Biochemist: How does a nanobody grip a helical surface where aromatic and aliphatic side chains lie among arginines, lysines and glutamates? It has to cover the greasy parts without stranding the charges. Our target is the Complex 1 LYR protein domain-containing protein from Chloropicon.

Target sequence: MASSTQVGHLFRQYMRAAQKFPDVNVREFLKRRGREEFRKHANETDGTKLKKIITEGEKSIAMIERTSLVYGIYAPKHPSVLMK

Starting nanobody: EVQLVESGGGLVQAGDSLRLSCTASGRFLIIFAMAWFRQAPGKEREFVSVIRMVDGKTDYADSVRGRFSISADSAKNTVYLQMNSLKPEDTAVYYCAVLRFPGRGPLRGEGDFDHWGQGTQVTVSS

Predicted structure:
Amino acid sequence: MASSTQVGHLFRQYMRAAQKFPDVNVREFLKRRGREEFRKHANETDGTKLKKIITEGEKSIAMIERTSLVYGIYAPKHPSVLMK
Amino acid sequence: EVQLVESGGGLVQAGDSLRLSCTASGRFLIIFAMAWFRQAPGKEREFVSVIRMVDGKTDYADSVRGRFSISADSAKNTVYLQMNSLKPEDTAVYYCAVLRFPGRGPLRGEGDFDHWGQGTQVTVSS
């Protein structure tokens, strides 16, 4: 059964992962969006919804950690098209 | 699981405007970029516009630059496409696409995005 303690642990995990992201703009974006997403669910009590929140948050953490490692090694050498 | 819902399509006359929207929904969802692609009958899906949620930077296909404007609300995971001065050649199904994690591509190719909506039809009569 998912619980508020698990969500609190997940939030701390998420913030640690986001803090490691090498690009400052992405790092601050991930931190802001993370706080917003966890805040949306601060009063959630439904066990099924809490389980989904934890599952999706764990997926986000894993992807942040993988992406930050790859991003740090292979940072773009050219401005993206979005930066023209 | 991520679900994308496009809306705002319809039938209009050349010169008219339309505004499309797309909302990504999920229990814990952070979106790095959102984009619009379109597919006319018998053609391959083509890039229309993209916005980076991290800094609001935008890009457009040359065929729509100056006529279309993309915007977003990152907290709501919602993207908008304002389409002005519509032409019959803009007739297509318009698809919303998302990238959930930072990538390194130019964000103009189908392969740069990891989730897609079902599309909304835009028809421009002459």

Structural biologist: The structures and outcomes are all computed rather than measured, with each effect judged by comparing predicted interfaces. Numbering is sequential along each chain, not by an antibody scheme. Each candidate is built on the baseline, the best design so far, and compared with it.

Biochemist: What does R104T do? In the binder's CDR3, R104 rests against target A75 and P76.

Structural biologist: By the model, binding is about as likely as before. Threonine only grazes target V70 and S80, so the arginine's contacts seem dispensable.

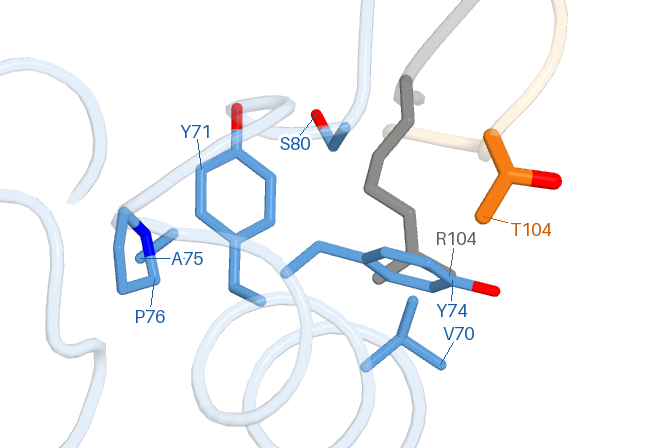
R104T near target V70, Y71, A75, P76 and S80, with the old side chain gray, the new one orange and target residues blue. These views use one predicted model apiece and draw its polar contacts as dashes; the text follows the consensus of the predictions, so the two can differ.

Biochemist: And F32N in CDR1, where phenylalanine just brushes target V26?

Structural biologist: That candidate is predicted less likely to bind. Asparagine finds no stable partner, binder I30 leaves target F29, and backbone hydrogen bonds to target R33 and K40 disappear. The ring may brace the loop.

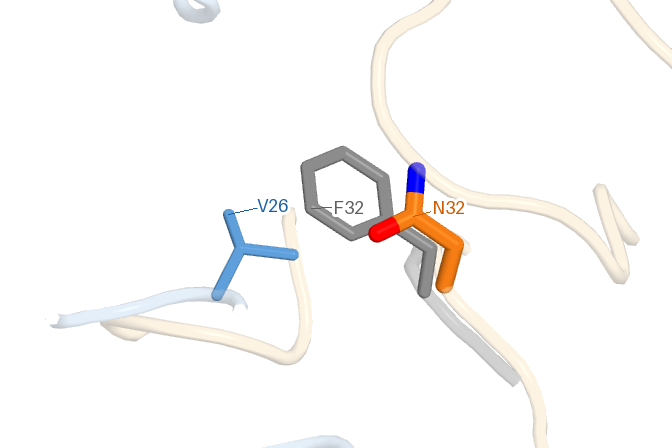
F32N beside target V26.

Biochemist: Binder F101 lies against target M63. What about F101W?

Structural biologist: The model sees no real difference. Tryptophan keeps that contact and adds target S60, while binder P102 loses target F21, perhaps an even trade.

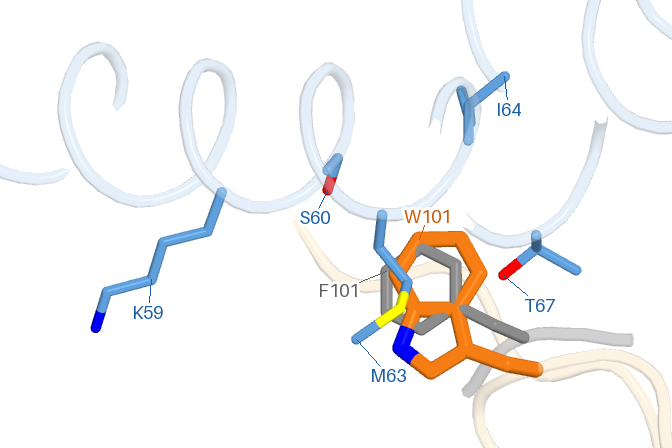
F101W with target S60, M63 and T67.

Biochemist: I30V shortens a CDR1 side chain touching target Y14, F29 and R33. How does it fare?

Structural biologist: Binding becomes less likely in the model. Valine keeps F29 and R33 but misses Y14, suggesting that isoleucine's extra carbon provides useful reach.

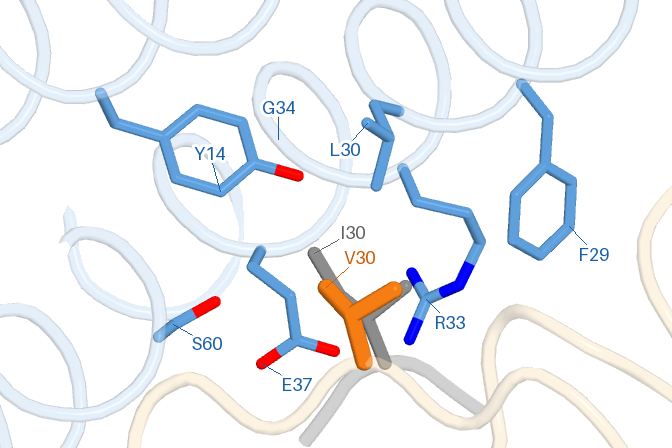
I30V with target Y14, F29 and R33.

Biochemist: Next door, the backbone of binder L29 hydrogen-bonds to target R33 and E37. What happens with L29S?

Structural biologist: It is less likely to bind, by the model. Both bonds go, the pose shifts, and binder F28 loses target Y14. Leucine's side chain may help position the backbone.

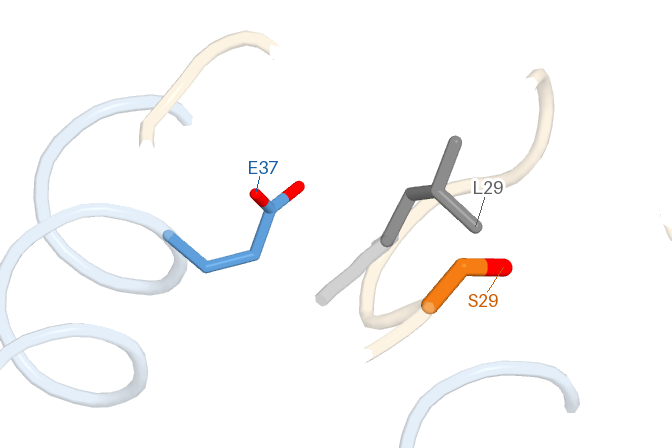
L29S beside target E37.

Biochemist: And L29R, replacing that same leucine?

Structural biologist: Again the prediction is that binding is less likely. Only the bond to target R33 survives, and the new positive charge sits near target K40, which probably repels it.

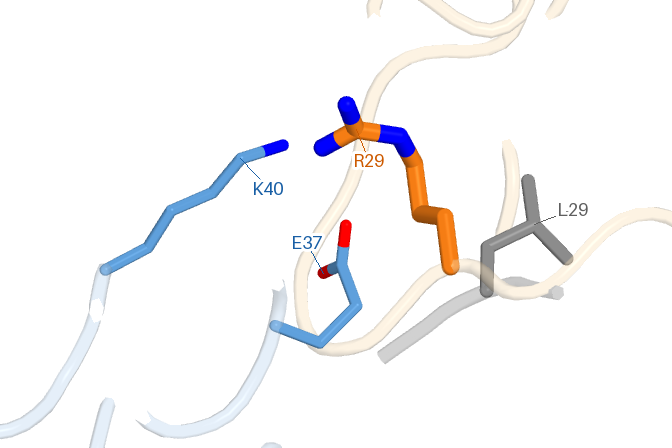
L29R with target E37 and K40.

Biochemist: What about I31N/R52L? Binder I31 skims target F29, and R52 has no steady partner.

Structural biologist: The model rates the pair less likely to bind. Leucine reaches target L82, but binder I30 loses target Y14 and F29, and binder S74 its bond to target R33. CDR1 may be disturbed, though neither substitution can be blamed alone.

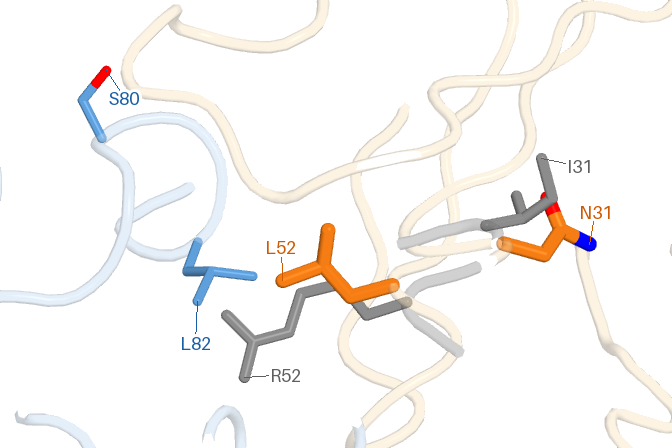
I31N/R52L with target S80 and L82.

Biochemist: How does R104H do, replacing the arginine that meets target A75 and P76?

Structural biologist: The predicted chance of binding hardly moves. Histidine settles against target Y71 instead, again suggesting a tolerant position.

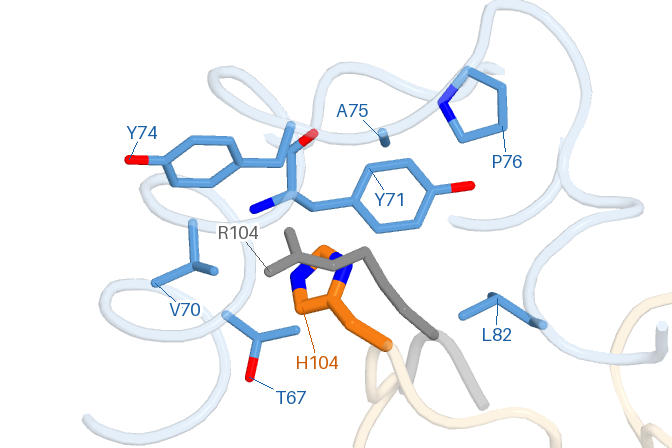
R104H with target Y71, A75 and P76.

Biochemist: T58E adds an acid to CDR2, where threonine makes no lasting target contact. Any effect?

Structural biologist: Essentially none on modelled binding. Glutamate finds no partner either and presumably stays in water.

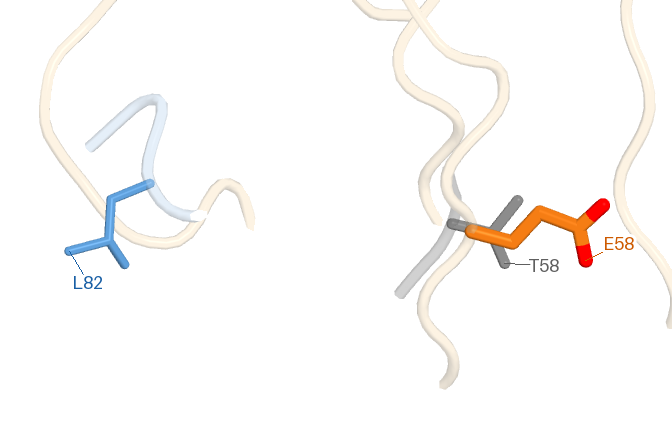
T58E with target L82.

Biochemist: And K57M/G103I? Binder K57 touches target L82, while G103 grazes target Y71.

Structural biologist: This candidate is about as likely to bind as the baseline, by the model. Neither new side chain engages the target steadily, so the added hydrophobic surface apparently goes unused.

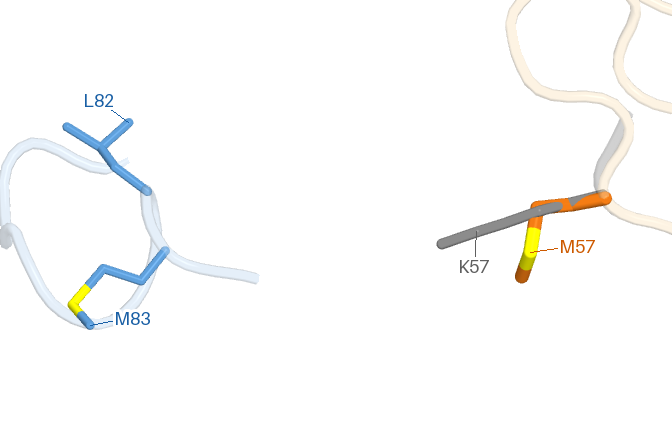
K57M with target L82 and M83.

Biochemist: What of L29D, at the leucine whose backbone bonds to target R33 and E37?

Structural biologist: The model makes it far less likely to bind. No reliable pose emerges, so there are no contacts to interpret. Repulsion from target E37 could contribute, but serine and arginine also hurt, pointing to the loss of leucine itself.

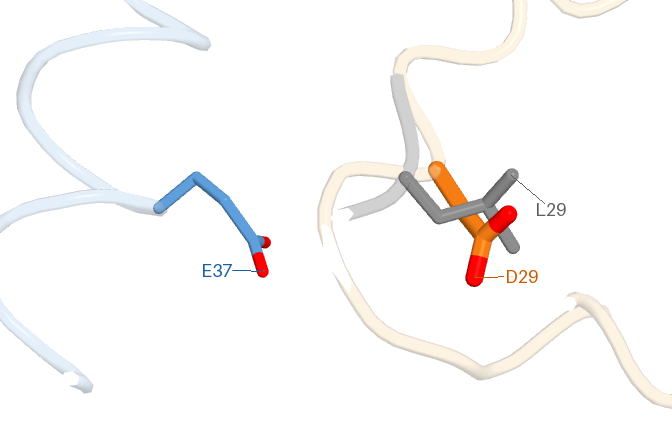
L29D with target E37.

Biochemist: K57W puts a large ring where lysine meets target L82. What follows?

Structural biologist: Binding is predicted to be about equally likely. The pose shifts and tryptophan holds no steady contact, so touching L82 from here seems to matter little.

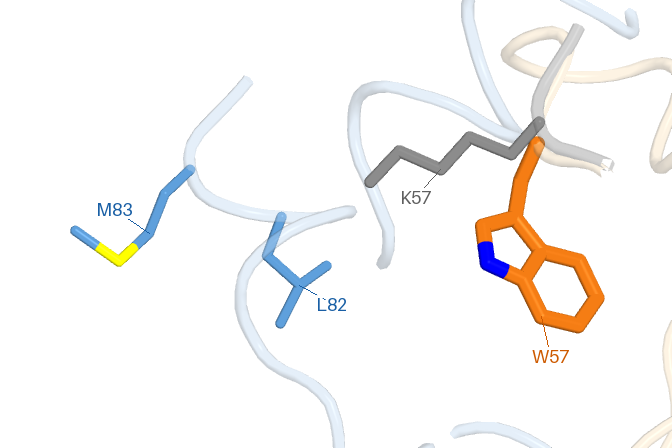
K57W with target L82 and M83.

Biochemist: Consider P102L/R104N. The proline sits against target F21, V26 and T67, the arginine against A75 and P76.

Structural biologist: They come out level with the baseline in the model. In a shifted pose, leucine touches target F21, T67 and L82, asparagine brushes V81, and binder F32 gains target F29 and L30. Gains and losses may cancel. The starting design is still the baseline.

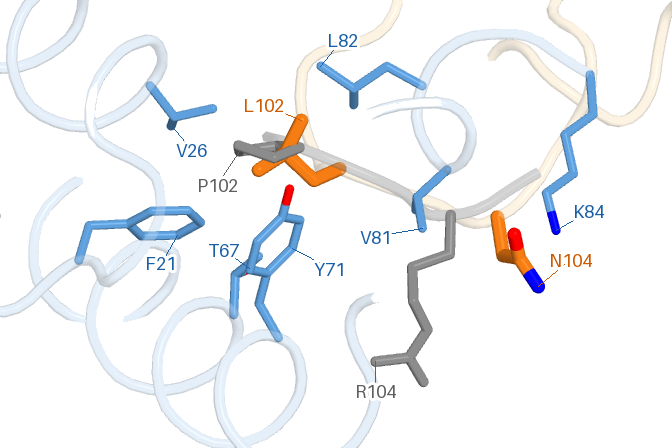
P102L/R104N with target F21, V26, T67, V81 and L82.

Biochemist: D55N removes a CDR2 charge that has no stable target contact. What does that do?

Structural biologist: It makes binding more likely, by the model, and becomes the baseline. Asparagine has no partner either, but the pose shifts and binder F32 now lies against target F29, L30 and M63. The benefit looks indirect, and the contacts don't explain how it arises.

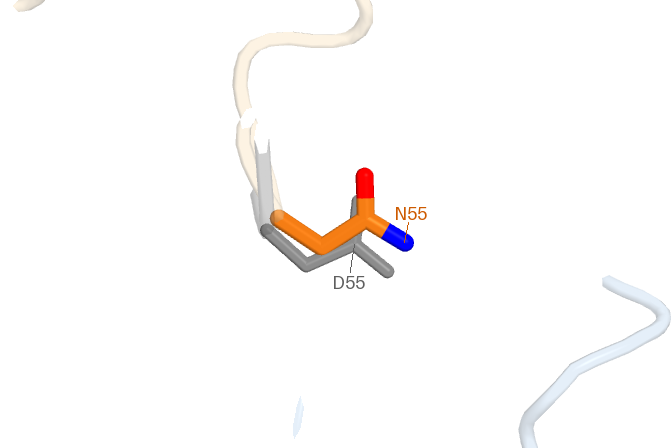
D55N, with no target residue close enough to be drawn.

Biochemist: With D55N in place, binder G103 lightly touches target L82. What about G103W?

Structural biologist: This candidate is predicted more likely to bind, and the substitution is carried forward. Tryptophan lies against target P79 and V81, plausibly covering nonpolar surface that glycine cannot. The earlier isoleucine made no such contact, though in a different background. Binder R27 also rearranges, leaving target K49 and K52 and forming a salt bridge with E56.

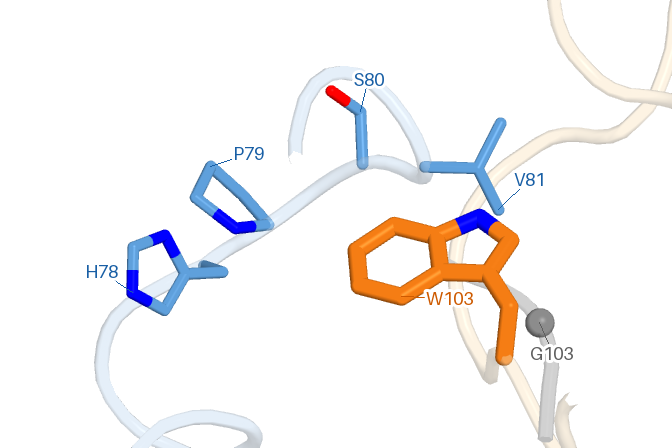
G103W, with the old binder laid onto the new pose, near target H78, P79, S80 and V81.

Biochemist: In CDR2, M53 leans on target F29. How does M53L compare?

Structural biologist: The modelled likelihood of binding is much the same, so methionine stays. Leucine meets the same ring, probably because it is similarly sized and nonpolar.

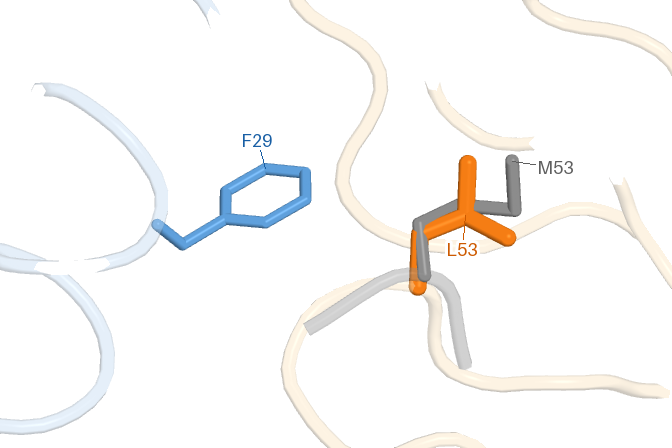
M53L beside target F29.

Biochemist: And R27I/F28L? Binder R27 touches target H41 and I53 and pairs with E56. Binder F28 contacts target E37, F38, H41, I53, E56, G57 and S60, with backbone bonds to E37 and S60.

Structural biologist: Together they make binding more likely in the model, giving a new baseline. Isoleucine lies along target K52, I53 and E56, without the salt bridge. Leucine gives up G57, S60 and the backbone bonds but keeps the other packing, while binder I30 gains target Y14 and binder F32 gains target M63. Smaller aliphatic side chains may seat CDR1 better, but the credit cannot be divided between them.

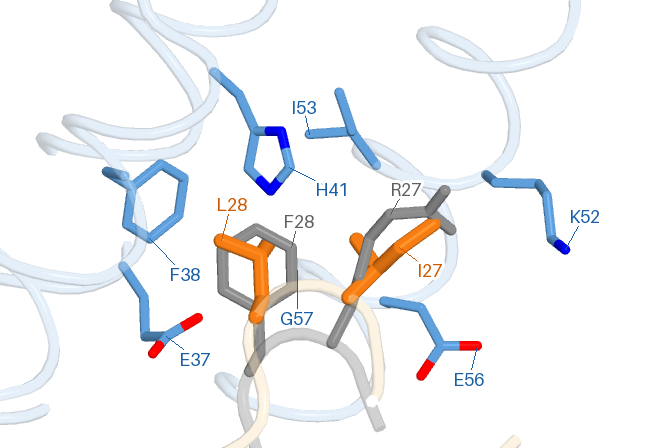
R27I/F28L with target E37, F38, H41, K52, I53 and E56.

Biochemist: What does M53W do to the methionine's contact with target F29?

Structural biologist: By the model, the candidate is less likely to bind, so the baseline stands. Tryptophan scarcely reaches F29, binder S74 loses that ring, and binder V54 and F32 lose target V26 and M63, respectively. Since leucine is tolerated, excess bulk is the likely cause.

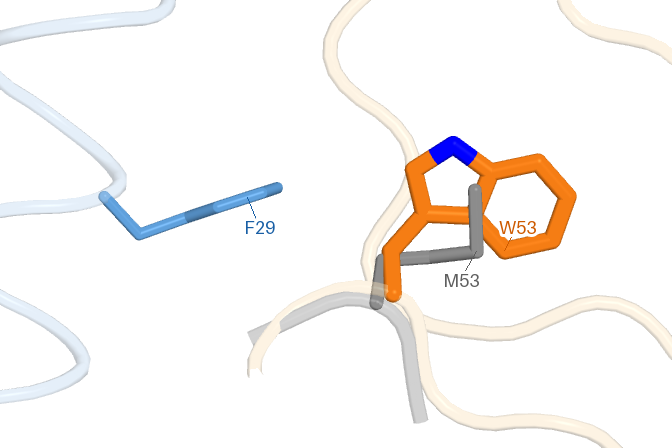
M53W beside target F29.

Biochemist: Which design comes out best overall?

Structural biologist: The one carrying R27I/F28L/D55N/G103W. The model finds it far more likely to bind than the start, and its predicted interface is confident.

Its sequence: EVQLVESGGGLVQAGDSLRLSCTASGILLIIFAMAWFRQAPGKEREFVSVIRMVNGKTDYADSVRGRFSISADSAKNTVYLQMNSLKPEDTAVYYCAVLRFPWRGPLRGEGDFDHWGQGTQVTVSS

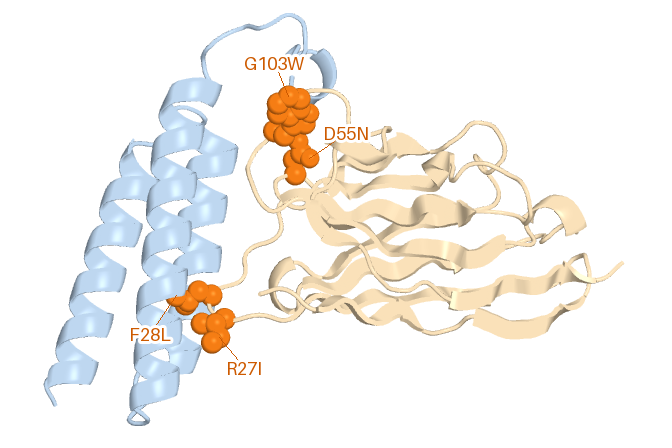
The whole final complex, with the target pale blue, the binder pale orange and side chains that differ from the start as orange spheres.

Biochemist: So what does this target want from a binder?

Structural biologist: The predictions favor a hydrophobic CDR1 of well-matched sizes. That means aliphatic I27 and L28 around target I53, leucine at 29 with its backbone bonded to target R33, I30 long enough to reach target Y14, and an aromatic F32 against target F29, L30 and M63. Even charged target residues offer packing surface along their carbon chains.

In CDR2, they favor methionine or leucine at 53 and, beside it, the unchanged V54, both on target F29, with neutral asparagine at 55. In CDR3, nonpolar F101 and P102 cover target M63 and T67. Tryptophan is favored at 103, although its contacts do not persist in the final interface. Framework S74 and N77 supply hydrogen bonds to target R32 and R33.

The predictions argue against polar or charged residues at binder position 29, especially aspartate, and against valine at 30, asparagine at 32 and tryptophan at 53. The substitutions tried at 57, 58 and 104 make little predicted difference.